# Sequence changes in a minibinder against the UPF0235 protein SAMN05421783_105144

## Target surface and starting interface

The surface covered by the binder consisted of a long loop near the C-terminus of the target sequence, together with its first residue, which lay in a strand. The target was the UPF0235 protein SAMN05421783_105144 from Chromatiaceae, and the binder was a helical design of 63 residues. All structures and binding effects described here were computed, not measured.

Target sequence: MELTLRVKPRAPKDAFIGPDGDHYRVAIKAPPVEGKGNMALRKFIADAFGVAPSKVSVIGGEQSRYKRLRIQAPRSFPIPVKPRSQ

Starting binder sequence: MTYKEMIAYLSPENRAKMIRARARYDRILDEKGEPSAEEMLEYQRTYLYFKRLALKARKAAQQ

The predicted pose of the binder on its target:
């Protein structure tokens, strides 16, 4: 399952904000420092979808606020997700 | 809203239906390791349907 996000870094807390075209806006508390932001995002998404962080990967936009994530076998759905786009 | 919170706001009938759906999904994970895209989408539809009912019930309870 895949998810396309627009990440707002340096937020006061991690949160789902709302839809924005083909992306979903998400606030992440972490600064936009390479690695730290992606790790914080993966943890937030994993917790929200009811999976371990190892089941969440950034598959596109690693250096961008516009990210694609893959989620393996989500058990909870804070927002809808799509099948893999290929 | 967490899964536990969602279940708490559902009627007994709808709670049983959601619990059965999640148990069926978890059995697929245990037996196959990973569900098909169709199985995941079907579970998502069911989950989001009951989540919508739970959110409505929570809103009503909060006035």
């Amino acid at each position: 399952m895949e998810l396309t996000l627009r990440v707002k870094p340096r937020a006061p807390k991690d949160a789902f904000i709302g839809p924005d075209g083909d992306h979903y806006r998400v606030a992440i508390k972490a600064p936009p420092v390479e690695g730290k932001g992606n790790m914080a995002l993966r943890k937030f998404i994993a917790d929200a979808f009811g999976v371990a962080p190892s089941k969440v990967s950034v598959i596109g936009g690693e250096q961008s606020r516009y990210k694609r994530l893959r989620i393996q076998a989500p058990r909870s759905f804070p927002i809808p997700v799509k099948p893999r786009s290929q | 809203m967490t899964y536990k919170e969602m279940i708490a706001y559902l009627s007994p009938e709808n709670r049983a239906k959601m619990i059965r759906a999640r148990a069926r999904y978890d059995r697929i994970l245990d037996e196959k390791g990973e569900p098909s895209a169709e199985e995941m989408l079907e579970y998502q539809r069911t989950y989001l349907y009951f989540k919508r009912l739970a959110l409505k019930a929570r809103k009503a309870a909060q006035q």

The covered loop ran from target Gln72 to Arg84 and offered prolines, other nonpolar side chains and accessible backbone groups. Binder helix 2 met the stretch from Ala73 to Arg75, while helix 3 followed the loop from Arg75 to Pro83 and also reached target Met1.

In each round, a script introduced a mutation into the parent sequence, meaning the best design up to that point, and the variant was compared with that parent.

## Helices 1 and 3 along the target loop

In round 1, Leu41Trp in helix 3 gave a poorer predicted binder. The leucine had rested against both Met1 and Pro83 of the target, whereas tryptophan kept only Pro83. The broad, rigid indole probably fitted less well where the two ends of the target chain came together.

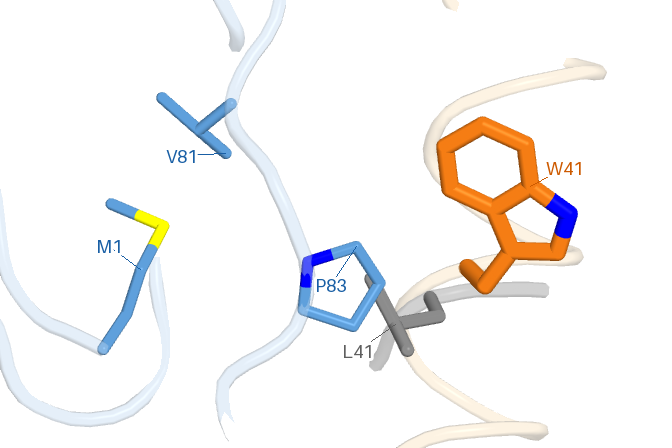
Binder Leu41Trp is shown with the old side chain in gray, the new one in orange, and target Met1, Val81 and Pro83 in blue. Throughout, dashed lines are the polar contacts of just the one model drawn; the text follows the consensus of the predictions, so the two can differ.

Round 2 tested Tyr3Met in helix 1, which was predicted to destabilize the complex greatly. The tyrosine had only grazed target Ser76, and methionine made no consistent contact with the target. Elsewhere, binder Arg22 lost its hydrogen bond to the backbone of target Arg75, and binder Met40 gained contact with target Pro74. These changes did not clearly account for so large an effect, although the ring may have helped to position the binder's helices.

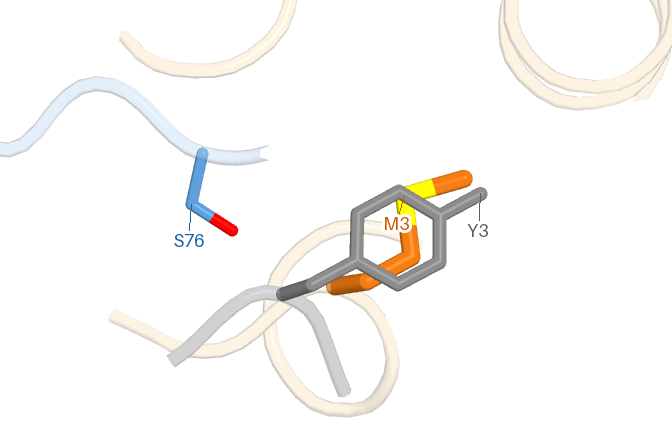
Binder Tyr3Met is shown with target Ser76.

The helix 3 mutation Leu48Phe, in round 3, was expected to reduce affinity. Leucine had contacted target Pro80; phenylalanine retained that contact and extended to Phe77 and Ile79, while binder Met40 reached target Pro83. The added contacts did not explain the result, and showed that a larger footprint need not improve a design.

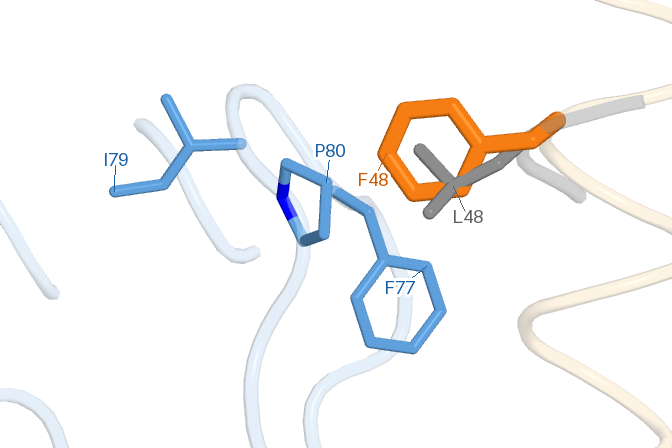
Binder Leu48Phe is shown beside target Phe77, Ile79 and Pro80.

Round 4 introduced Leu41Ala, and the variant was a poorer predicted binder. Alanine lost the leucine's contact with target Met1 and scarcely reached Pro83. Taken with round 1, this suggested that the position suited a medium-sized nonpolar side chain able to meet both target residues.

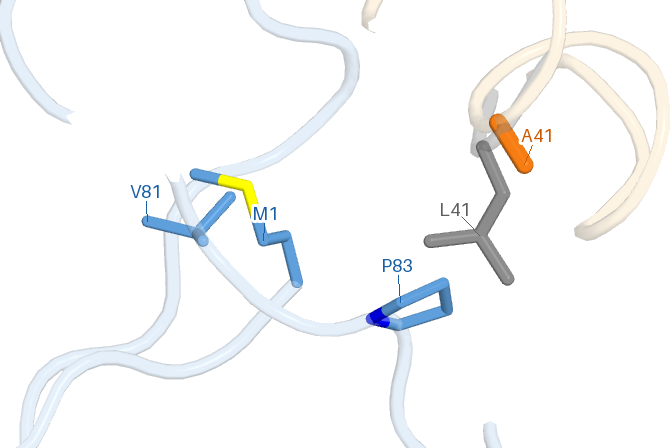
Binder Leu41Ala appears with target Met1, Val81 and Pro83.

In round 5, Tyr47Val in helix 3 was expected to reduce affinity sharply. The tyrosine had lain against target Ser76 and Phe77, in the middle of the covered loop. With valine, the binder could not be placed reliably on the target, so no new contacts could be assigned. A short, branched side chain presumably could not replace the reach and flat face of the ring.

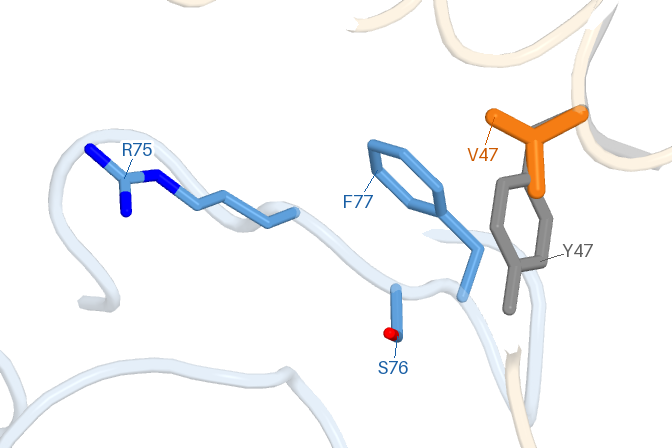
Binder Tyr47Val is shown with target Arg75, Ser76 and Phe77.

Tyr47His followed in round 6 and produced a much poorer predicted binder. The arrangement of the complex became uncertain, leaving no dependable counterpart to the tyrosine's contacts with target Ser76 and Phe77. Histidine is aromatic but smaller and more polar, which suggested that a ring alone was insufficient.

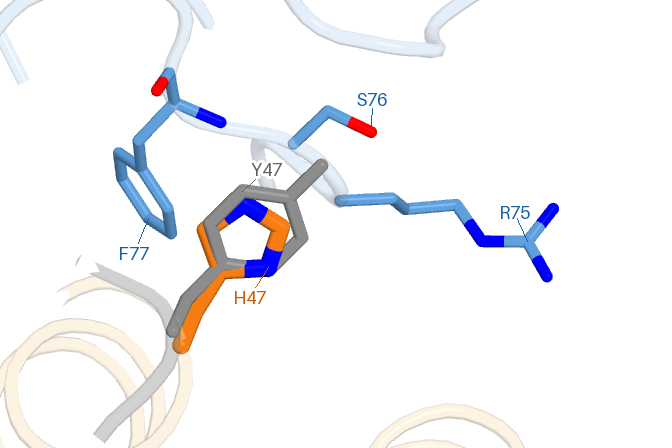
Binder Tyr47His appears beside target Arg75, Ser76 and Phe77.

## Helix 2, the adjoining loop and the central aromatic contact

Round 7 made the mutation Asp26Gln in helix 2, which was expected to leave affinity about unchanged. Aspartate had formed a salt bridge with target Arg75, while the neutral glutamine only brushed that residue. The charge pair may have contributed little overall, as often happens when water competes for both partners. The parent sequence kept Asp26.

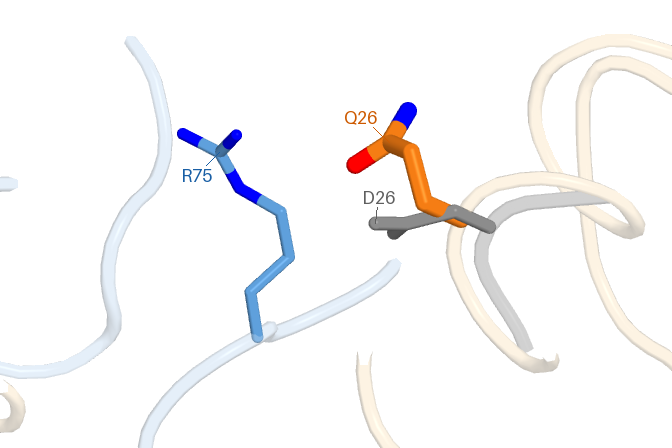
Binder Asp26Gln is shown with target Arg75.

In round 8, Pro35Arg, in the loop between helices 2 and 3, was predicted to destabilize the complex severely. Proline had sat against target Ala73, but the arginine variant yielded no trustworthy binding geometry. Proline restricts the backbone, so its replacement may have loosened the connection between the helices. A long, charged side chain may also have been ill suited to this small nonpolar contact.

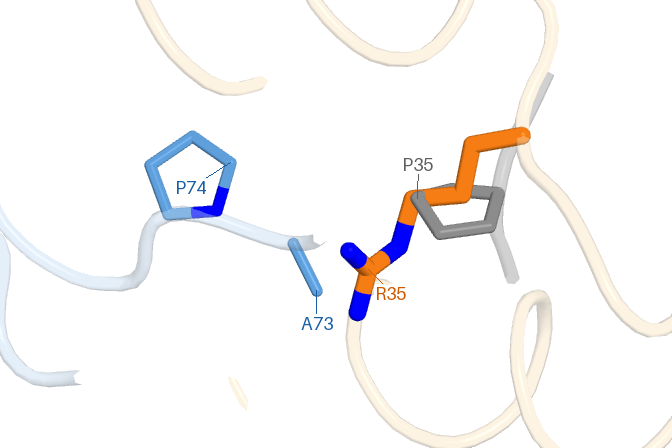
Binder Pro35Arg is shown near target Ala73 and Pro74.

Round 9 examined Tyr47Asn, a far poorer predicted binder than the parent sequence. Whereas tyrosine had covered target Ser76 and Phe77, the asparagine variant had no well-defined placement. An amide can form hydrogen bonds, but that ability apparently did not substitute for the larger phenolic side chain.

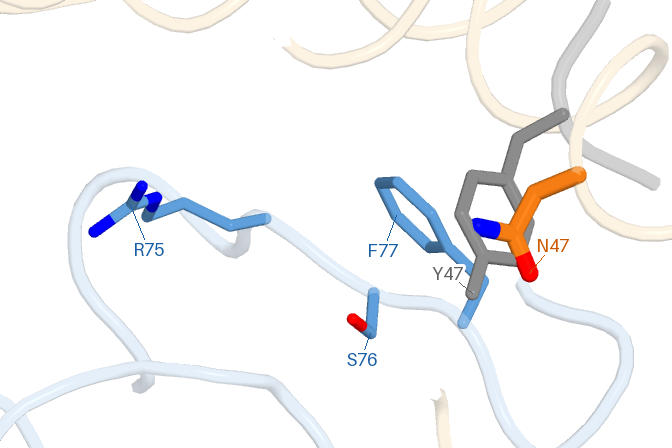
Binder Tyr47Asn is drawn with target Arg75, Ser76 and Phe77.

In round 10, Leu29Ile in helix 2 was expected to enhance affinity. Both side chains contacted target Ala73, and with isoleucine present, binder Tyr25, one helical turn away, also reached Ala73. Moving the branch point closer to the backbone preserved size and hydrophobicity but may have allowed a closer fit around the alanine. Ile29 entered the parent sequence.

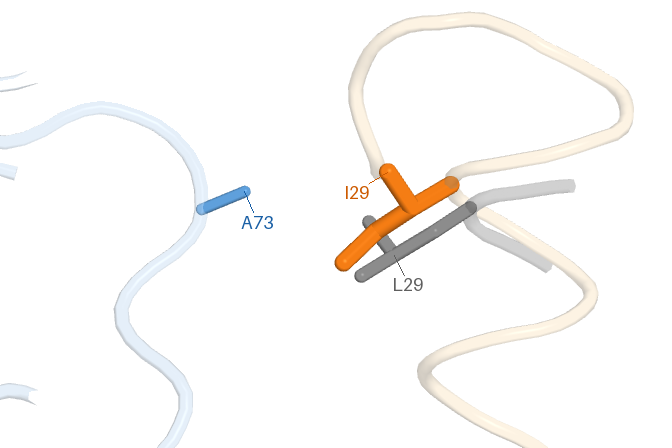
Binder Leu29Ile is shown with target Ala73.

Round 11 tested Tyr47Trp, which was predicted to destabilize the complex strongly. Tryptophan preserved the contacts with target Ser76 and Phe77 and added a hydrogen bond to the Phe77 backbone. Binder Ala37 and Met40 also gained contact with target Pro83 and Phe77, respectively. However, binder Arg22, Tyr25 and Leu41 no longer rested against target Arg75, Ala73 and Met1, respectively. The larger ring appeared to be accommodated at the expense of the fit elsewhere.

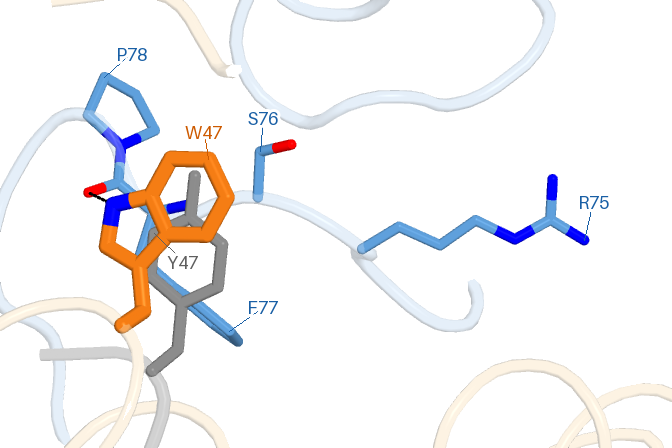
Binder Tyr47Trp is shown with target Arg75, Ser76, Phe77 and Pro78.

## The binder loop and helix 3, from the target termini to Phe77

The loop mutation Ala37Glu, in round 12, gave a better predicted binder. Alanine had made only marginal contact with target Pro83. Glutamate lay against that proline and formed a hydrogen bond to the backbone of target Arg84. Its methylene groups probably supplied a surface for the proline ring while carrying the carboxylate within reach of the backbone. Glu37 was carried forward alongside Ile29.

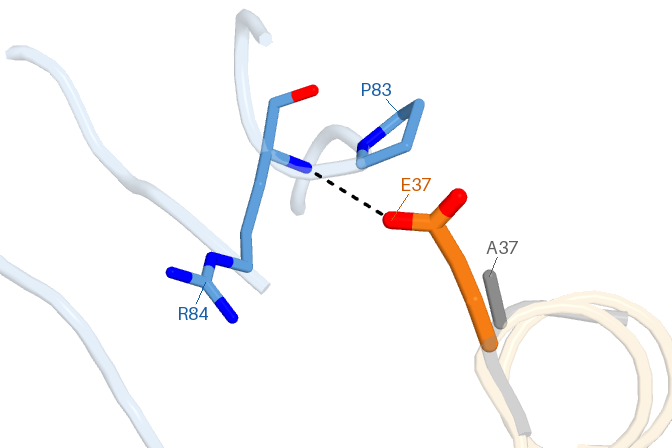
Binder Ala37Glu appears with target Pro83 and Arg84.

In round 13, Glu37Met was predicted to leave the stability of the complex about the same. Methionine maintained the contact with target Pro83 but lacked the hydrogen bond to Arg84. A long, flexible side chain therefore seemed to matter more than negative charge, with nonpolar contact perhaps compensating for the missing bond. Glu37 remained in the parent sequence.

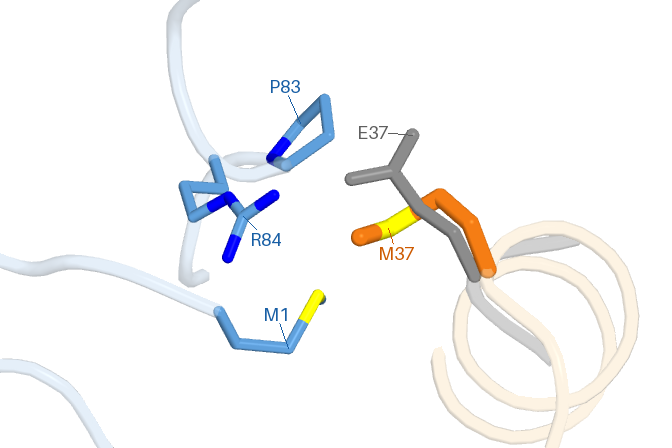
Binder Glu37Met is shown with target Met1, Pro83 and Arg84.

Round 14 introduced Met40Pro near the start of helix 3, and this was predicted to stabilize the complex. Proline contacted target Met1, as methionine had. In the preceding loop, binder Glu34 gained contacts with target Gln72 and Ala73, including a hydrogen bond to the Ala73 backbone. Proline usually disrupts the middle of a helix but is often tolerated in the first turn, where it may have set the loop in a more favorable position. Pro40 joined the parent sequence.

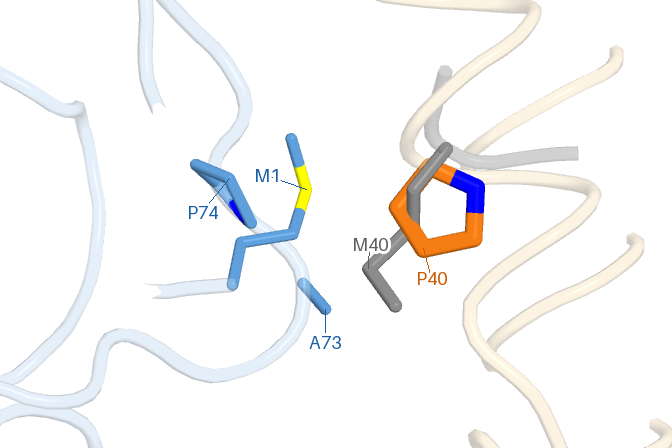
Binder Met40Pro is drawn with target Met1, Ala73 and Pro74.

Glu37Asn, in round 15, was expected to reduce affinity. In the parent sequence containing Pro40, glutamate contacted target Met1 and Arg84 and formed hydrogen bonds to the backbones of both. Asparagine kept the Arg84 interactions and touched Pro83, but no longer reached Met1. Binder Glu34 also ceased to rest against target Ala73, as did binder Gln44 against target Met1. The shorter side chain was probably unable to span the target's two ends, in keeping with a preference for length here.

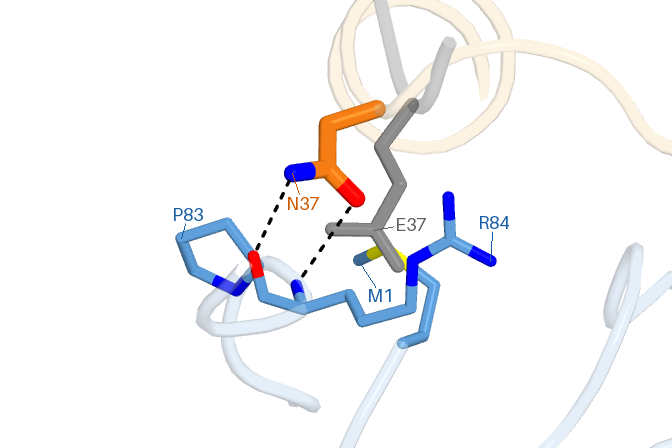
Binder Glu37Asn appears beside target Met1, Pro83 and Arg84.

Round 16 applied Tyr47Trp to the parent sequence now carrying Glu37 and Pro40, and the variant was a much poorer predicted binder. Tryptophan again retained the contacts with target Ser76 and Phe77 and added a hydrogen bond to the Phe77 backbone. This time, binder Glu34 lost both its packing and its hydrogen bond with target Ala73, and binder Gln44 lost contact with target Met1. Distant losses in both backgrounds suggested that the indole shifted the way the binder sat on the target.

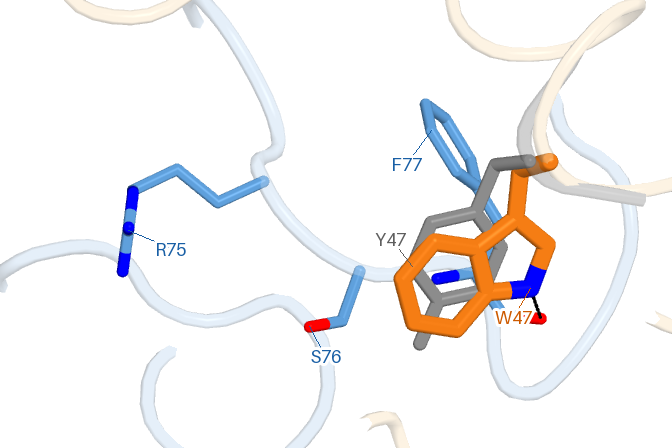
Binder Tyr47Trp is drawn beside target Arg75, Ser76, Phe77 and Pro78.

## The interface as a whole

The best design was Leu29Ile + Ala37Glu + Met40Pro. It was a far better predicted binder than the starting design, and its interface was modelled with confidence.

Final binder sequence: MTYKEMIAYLSPENRAKMIRARARYDRIIDEKGEPSEEEPLEYQRTYLYFKRLALKARKAAQQ

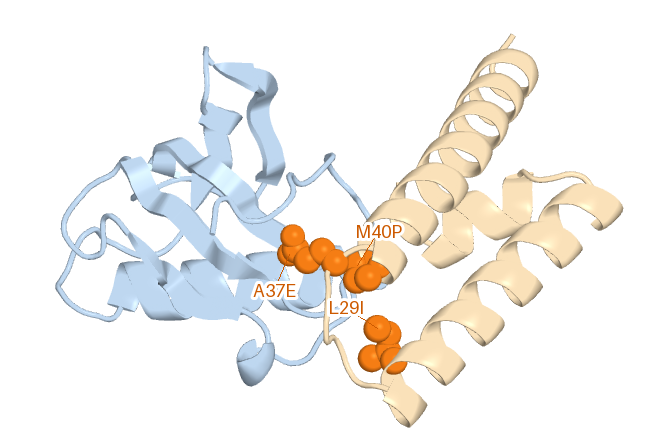
The whole final complex is shown with the target in pale blue, the binder in pale orange, and the side chains of Leu29Ile + Ala37Glu + Met40Pro as orange spheres.

Much of the modelled interface paired binder side chains with the target's backbone. Binder Tyr25, Tyr43 and Gln44 formed hydrogen bonds to the backbone of target Pro74, Arg75 and Val81, respectively, and binder Lys51 to that of Phe77 and Pro78. These binder positions were not mutated, so their individual contributions remained untested.

Along helix 3, the predictions favored tyrosine at position 47 against target Ser76 and Phe77, leucine at 41 against Met1 and Pro83, and leucine at 48 against Pro80. Around this center, they favored isoleucine at 29 beside target Ala73, prolines at 35 and 40, and a long side chain such as glutamate or methionine at 37. They also favored keeping binder Tyr3 despite its slight direct contact, while position 26 accepted either aspartate or glutamine. The substitutions to avoid, according to the predictions, were smaller residues or tryptophan at 47, bulky aromatics at 41 and 48, short side chains at 37 and 41, arginine at 35 and methionine at 3.